Our target is a YolD-like family protein from Sporosarcina, with this sequence: MRAVPKPKVTKSYVAPPKLEEHDFVEIGEKIAESLEYGTEVEITIFFEKKHESFTGVIREADAQVGQLTLFTDAFNSMKINIMSIVGIK

The site combines a largely hydrophobic helical surface with neighbouring strands and a loop that offers backbone groups for hydrogen bonding. The starting binder was a nanobody, numbered here sequentially along its chain: QVQLVESGGGLVQVGGSLRLSCVVSGSSFGRAIVGWYRQAPGKRREMVADIFFGVVKEYAGSVKGRFTISRDNAKKTSYLQMNNVKPEDTGVYYCRLYYDGEYWGQGTQVTVSS

Folding the sequences together gives this model.
Amino acid sequence: MRAVPKPKVTKSYVAPPKLEEHDFVEIGEKIAESLEYGTEVEITIFFEKKHESFTGVIREADAQVGQLTLFTDAFNSMKINIMSIVGIK
Amino acid sequence: QVQLVESGGGLVQVGGSLRLSCVVSGSSFGRAIVGWYRQAPGKRREMVADIFFGVVKEYAGSVKGRFTISRDNAKKTSYLQMNNVKPEDTGVYYCRLYYDGEYWGQGTQVTVSS
């Protein structure tokens, strides 16, 4: 059970990060590197007031629906919404 | 208030080159996915090229190696460089922006003449 101070009521207290233009370029460079060379990355998304991070290799991008496919290991993959990405390393 | 304004369409000879431009206003550009789609008479609109995060590019197989998508973030502009054009490239080319929703330009006609 999460302990929540009353002044923070029902709200998650992680505000969405404000990204600058260079942040978007850095994110794009890492995505492209993983797609081309199979480099492992750690993607951080912001969704429903939370940050979450996932590690894997990006094997597909589908710009028509705005999704990436991240393989977290040999048997598992997940779809990541491009618009939710706030960081990558 | 998101607006996409395409330009650069027109008549081009087979084997020639043409550059399309799309200026975006009223929306964030850096995170957005910007694309070019086209529609020939009697056919469905199809993806030609997409670019996101400035550097991740996707192309339809039929244009790969001939067309290049690029963007200028300072000008909020996307470009489609069309080289070695073929008759099958004839159609209306639409700029697409995907960000907090999907937005389309009005289209610009490209006609490849033999």

Every structure and binding effect I describe was computed, and none was measured.

In the starting model, the nanobody's CDR2 loop lay across target Phe24, Ile27, Gly28, Ile31 and Ile82, reaching over to Ala63 and Leu68. CDR1 covered target Met83, while CDR3 and part of the framework met the loop around target Gln64. Each variant was built on the best design so far, which I call the baseline, and compared with it.

Arg31→Trp, in CDR1, was predicted to bind worse. The arginine had rested against target Phe24 and Met83 and hydrogen-bonded to the backbone of Met83 and Ile85. Tryptophan instead met target Gly28, Ile31 and Ala32, with the nanobody in a different pose. Those lost hydrogen bonds may have helped set its orientation.

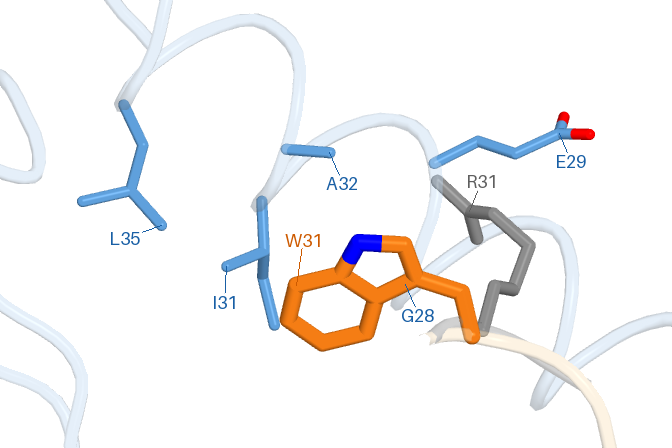
Arg31→Trp near target Gly28, Ile31 and Ala32, with the old binder laid onto the new pose, the old side chain gray, the new one orange and target residues blue. Dashes in these pictures mark polar contacts in a single prediction; the text counts only contacts that most of the models share.

Ile33→Thr, also in CDR1, underperformed in silico by a wide margin. Isoleucine had sat against target Ala63, Ile82 and Met83, and with threonine the binder could not be placed with confidence. A smaller, more polar side chain probably suited that nonpolar patch poorly.

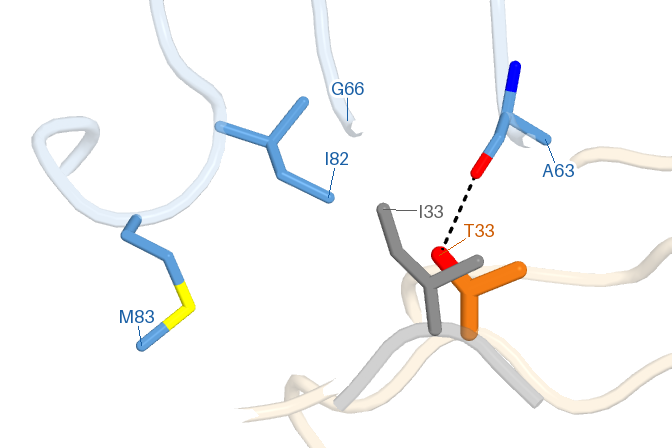
Ile33→Thr beside target Ala63, Gly66, Ile82 and Met83.

In CDR3, Tyr98→Leu outperformed the starting design in silico and became the baseline. Tyrosine had leaned on target Gly66, whereas leucine only grazed the stretch from Ala63 to Gly66, and Met83. The smaller residue may have been easier to accommodate, but the contacts did not explain the gain.

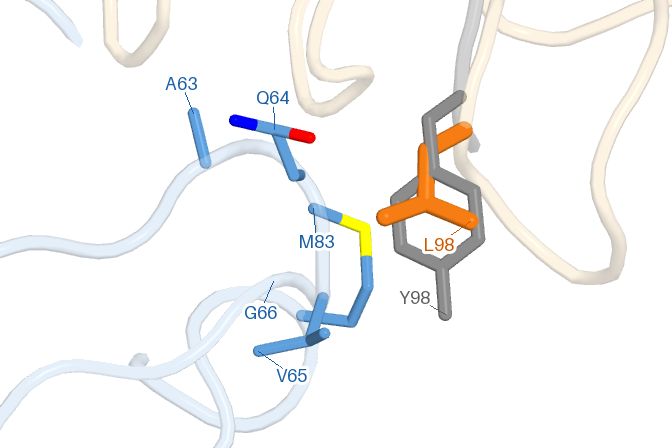
Tyr98→Leu beside target Ala63, Gln64, Val65, Gly66 and Met83.

With Leu98 in place, Arg31→Trp was predicted to bind far worse. The arginine's hydrogen bonds to the target backbone again disappeared and the pose changed, putting tryptophan against target Gly28, Ile31, Ala61, Ala63 and Ile82. Hydrophobic contact elsewhere apparently could not make up for the original anchor.

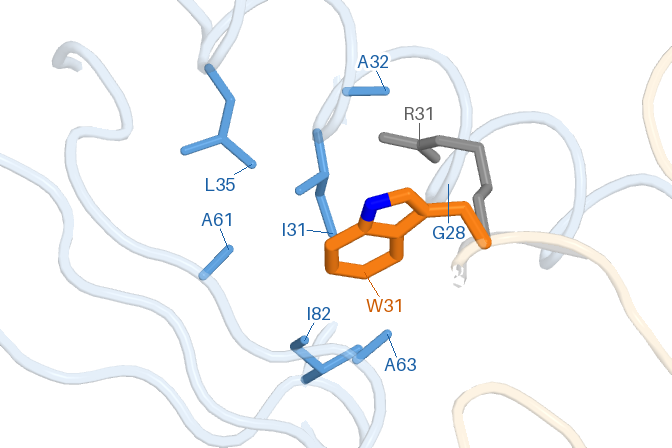
Arg31→Trp near target Gly28, Ile31, Ala61, Ala63 and Ile82, with the old binder laid onto the new pose.

Gly54→Phe, in CDR2, was predicted to bind better and was carried forward with Leu98. Glycine had made no lasting contact, but the new ring reached target Glu21, Phe24 and Val25. It likely helped by covering more of the helix, extending the hydrophobic patch already held by binder Phe53.

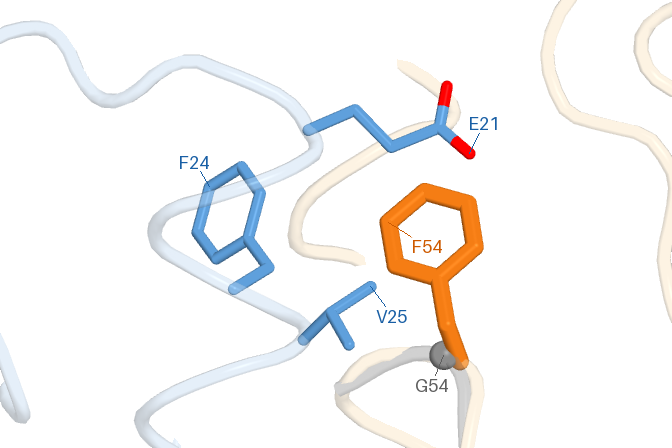
Gly54→Phe beside target Glu21, Phe24 and Val25.

The CDR1 replacement Ser28→Leu underperformed this baseline in silico. Neither residue kept in touch with the target, so the contacts offered no reason for the decline.

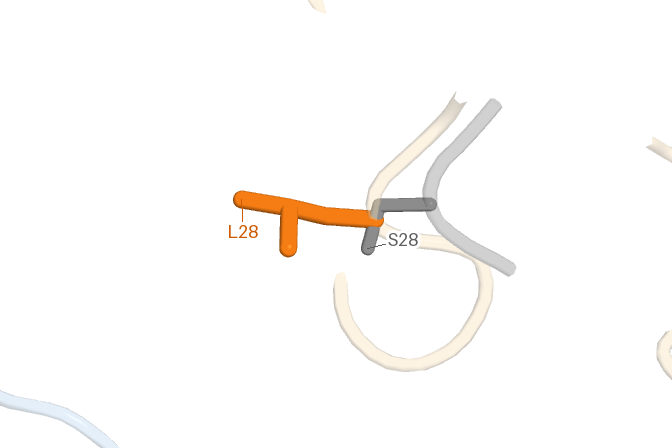
Ser28→Leu, with no target residue close enough to draw.

Phe53→Arg, in CDR2, was predicted to bind much worse. The phenylalanine had nestled among target Phe24, Ile27, Gly28, Ile31, Ile82 and Ile85, and the arginine variant had no reliable pose. Burying a charge in such nonpolar surroundings was probably too costly.

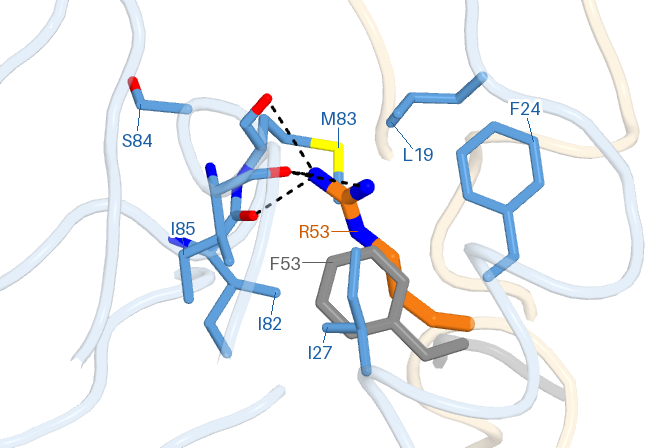
Phe53→Arg near target Phe24, Ile27, Ile82 and Ile85.

Further along CDR2, Lys57→Thr left predicted binding about the same, and the baseline stood. Neither side chain steadily engaged the target, which suggested that the lysine's charge mattered little to the interface.

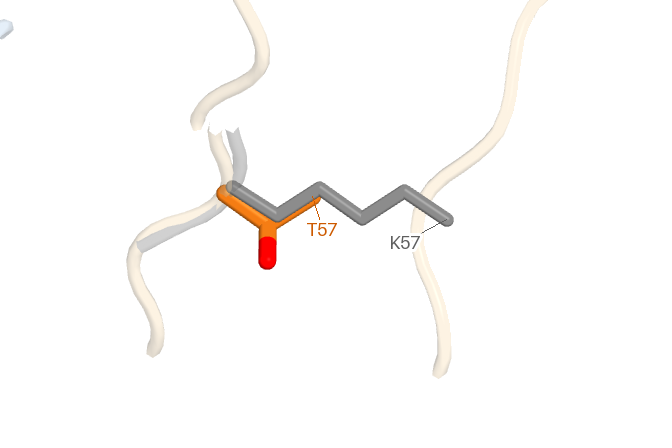
Lys57→Thr, with no target residue within drawing range.

Val34→Leu, in CDR1, roughly matched the baseline in silico and was not adopted. One hydrophobic side chain gave way to a slightly larger one, and neither had a persistent target contact.

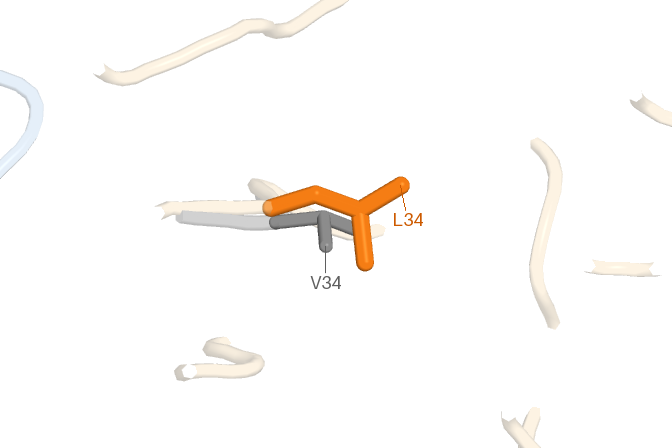
Val34→Leu, with no target residue near enough to show.

With Val56→Thr, in CDR2, the nanobody was predicted to bind far worse. Valine had lain against target Gly28 and Ile31, and threonine traded that packing for a hydrogen bond to the Gly28 backbone. The two residues have nearly the same shape, so the likely problem was polarity. A buried hydroxyl gives up its bonds to water, and a new hydrogen bond need not repay that cost.

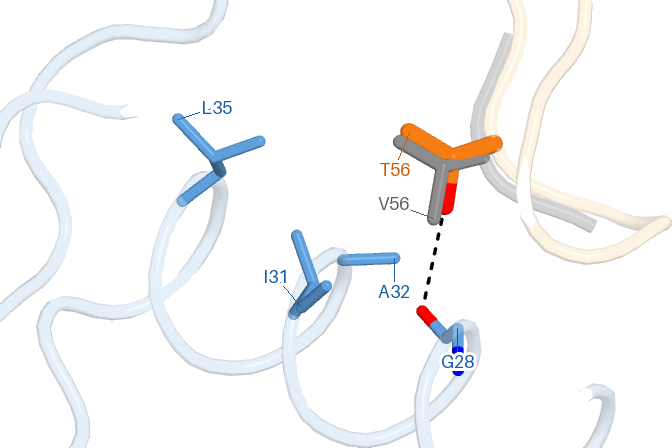
Val56→Thr beside target Gly28, Ile31, Ala32 and Leu35.

Ser28→Leu + Lys57→Thr performed about as well as the baseline in silico, and the pair was not kept. Both positions lacked steady target contacts before and after. Nothing in the contacts explained why Leu28 fared worse alone than in this pair.

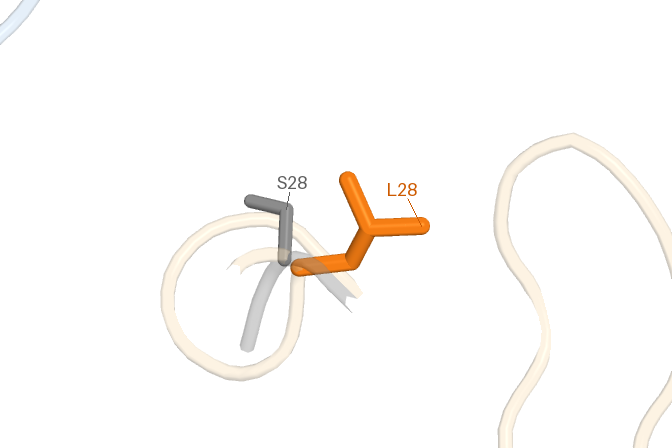
Ser28→Leu in the paired variant, with no target residue close enough to draw.

Phe52→Thr, in CDR2, greatly underperformed in silico. The ring had bridged target Ala61, Ala63, Leu68 and Ile82, and with threonine the binder's placement became uncertain. Threonine was presumably too short and too polar to fill that hydrophobic space.

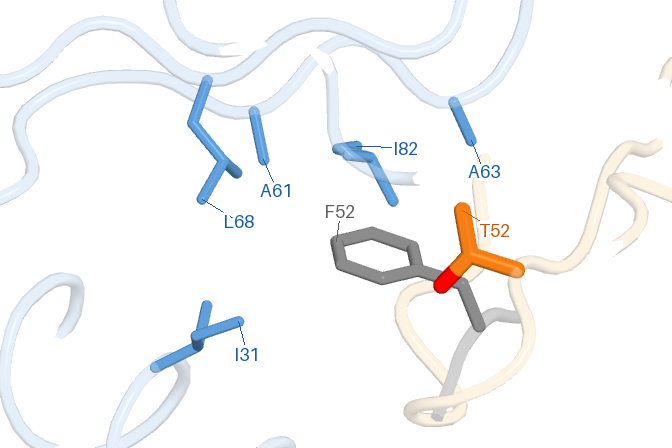
Phe52→Thr near target Ile31, Ala61, Ala63, Leu68 and Ile82.

Glu58→Trp, at the end of CDR2, was predicted to bind much worse. Glutamate had touched target Ala61 and hydrogen-bonded to the Ala63 backbone, while tryptophan merely brushed Ala61. Binder Phe52 also lost contact with target Ala61 and Ala63, and binder Met47 with target Gln64. The bulky ring seemed both to remove a polar anchor and to unsettle nearby packing.

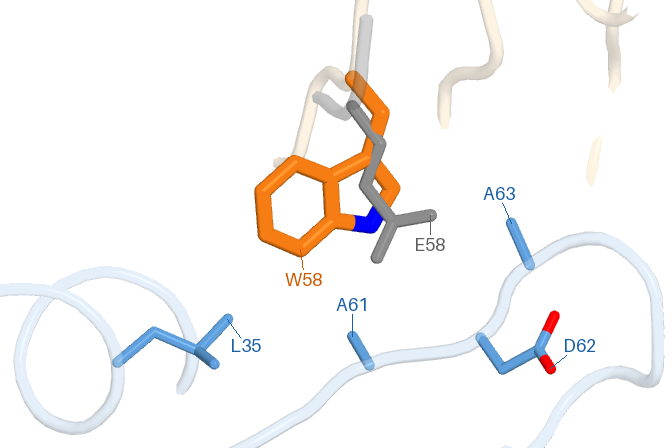
Glu58→Trp near target Leu35, Ala61, Asp62 and Ala63.

Gly30→Ser + Lys57→Thr brought no clear change in predicted binding, so the baseline stayed. In CDR1, serine settled against target Phe24, which glycine had only skimmed, while position 57 remained out of steady contact. Binder Arg31 gained a contact with target Pro16, and framework Tyr37 lost its contact with target Gln64. These changes may have offset each other.

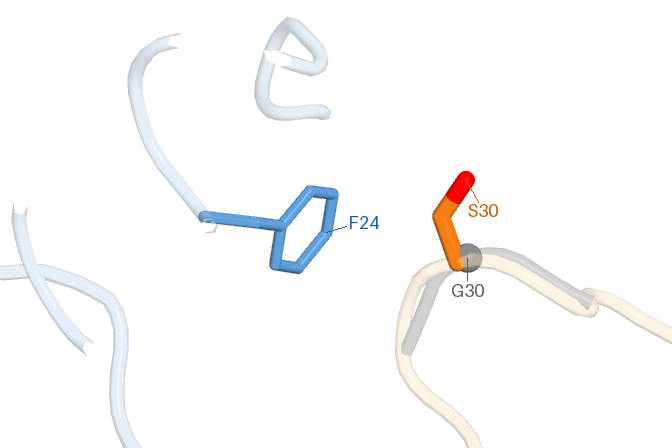
Gly30→Ser beside target Phe24.

The CDR2 pair Phe53→Tyr + Phe54→Ile underperformed in silico. Tyrosine kept the old ring's neighbours and added hydrogen bonds to the backbone of target Ile82 and Ile85. Isoleucine still met target Glu21, Phe24 and Val25, and binder Leu98 gained packing against target Met83. The contacts alone therefore did not explain the loss. Burying the hydroxyl or giving up the ring at position 54 might have been responsible, but neither replacement was tried alone.

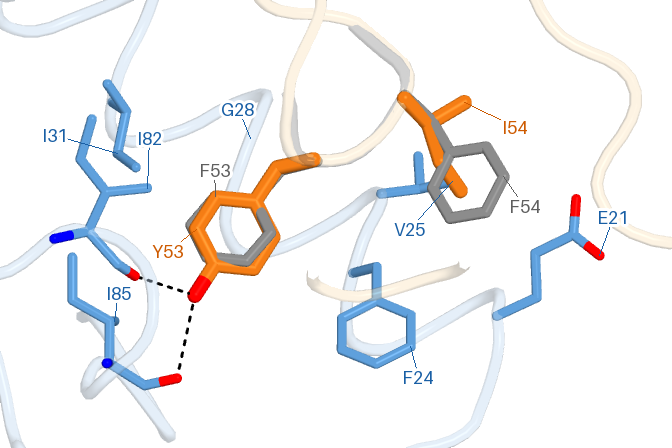
Phe53→Tyr + Phe54→Ile near target Glu21, Phe24, Val25, Ile31, Ile82 and Ile85.

Phe52→Met was predicted to bind far worse. Methionine held on to target Ala63 and Ile82 but lost Ala61 and Leu68. Elsewhere, binder Tyr37, Phe53 and Glu58 lost their packing against target Gln64, Ile85 and Ala61, respectively, although binder Leu98 picked up target Val65. Taken with the threonine variant, this suggested that hydrophobicity alone was insufficient and that the breadth and rigidity of the ring mattered.

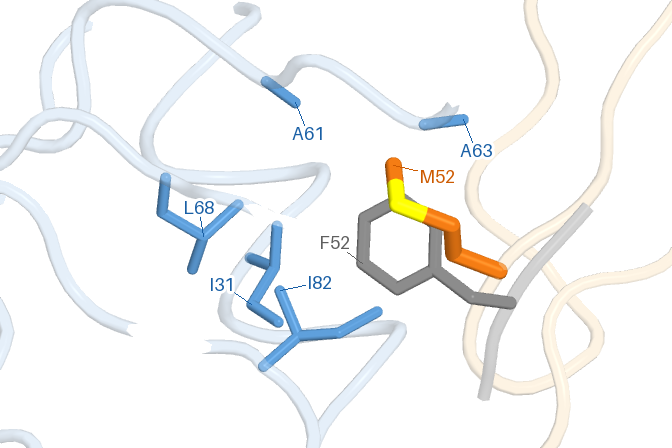
Phe52→Met near target Ile31, Ala61, Ala63, Leu68 and Ile82.

Gly30→Ser + Val34→Leu, both in CDR1, outperformed the baseline in silico and took its place. Serine again turned a glancing contact with target Phe24 into a firmer one. Position 34 still had no steady target contact, but binder Leu98 now rested against target Met83. Since Leu34 alone and Ser30 with Thr57 had each made little difference, the credit went to the pair, which perhaps adjusted how the loops sat.

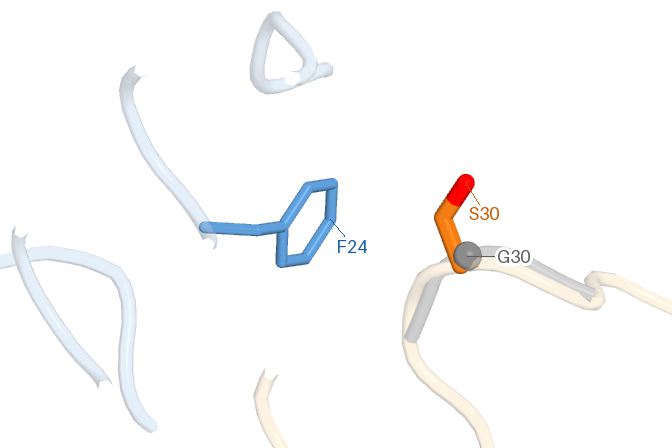
Gly30→Ser with target Phe24.

That variant was the best overall, carrying Gly30→Ser + Val34→Leu + Gly54→Phe + Tyr98→Leu. It was predicted to bind far better than the starting design, and its interface was modelled with confidence. Its sequence was: QVQLVESGGGLVQVGGSLRLSCVVSGSSFSRAILGWYRQAPGKRREMVADIFFFVVKEYAGSVKGRFTISRDNAKKTSYLQMNNVKPEDTGVYYCRLLYDGEYWGQGTQVTVSS

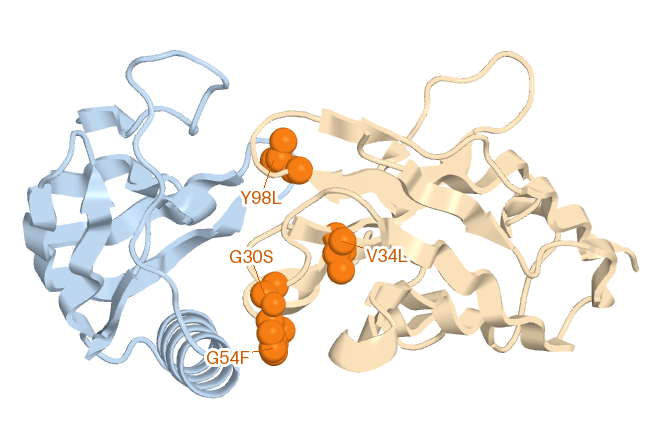
The whole final complex, with the target pale blue, the binder pale orange and the side chains that differ from the start shown as orange spheres.

So what did this target want from a binder? The predictions favored a hydrophobic centre, with binder Phe52 spanning target Ala61, Ala63, Leu68 and Ile82, and binder Phe53 set among target Phe24, Ile27, Ile31 and Ile82. They favored nonpolar Ile33 and Val56 alongside, and a phenylalanine at binder position 54 reaching along the helix to target Val25. Leucine was preferred to tyrosine at binder position 98, and Ser30 and Leu34 were favored together.

Around that centre, the predictions favored polar side chains that could reach the target's backbone: binder Arg31 for target Met83 and Ile85, and binder Glu58 for target Ala63. Binder Arg96 also bonded to the backbone of target Ala63 and Gln64, though it was never varied. The changes to avoid, by these predictions, were tryptophan in place of Arg31 or Glu58, loss of the ring at position 52, and polar or charged groups in the hydrophobic centre, even when they formed a new hydrogen bond.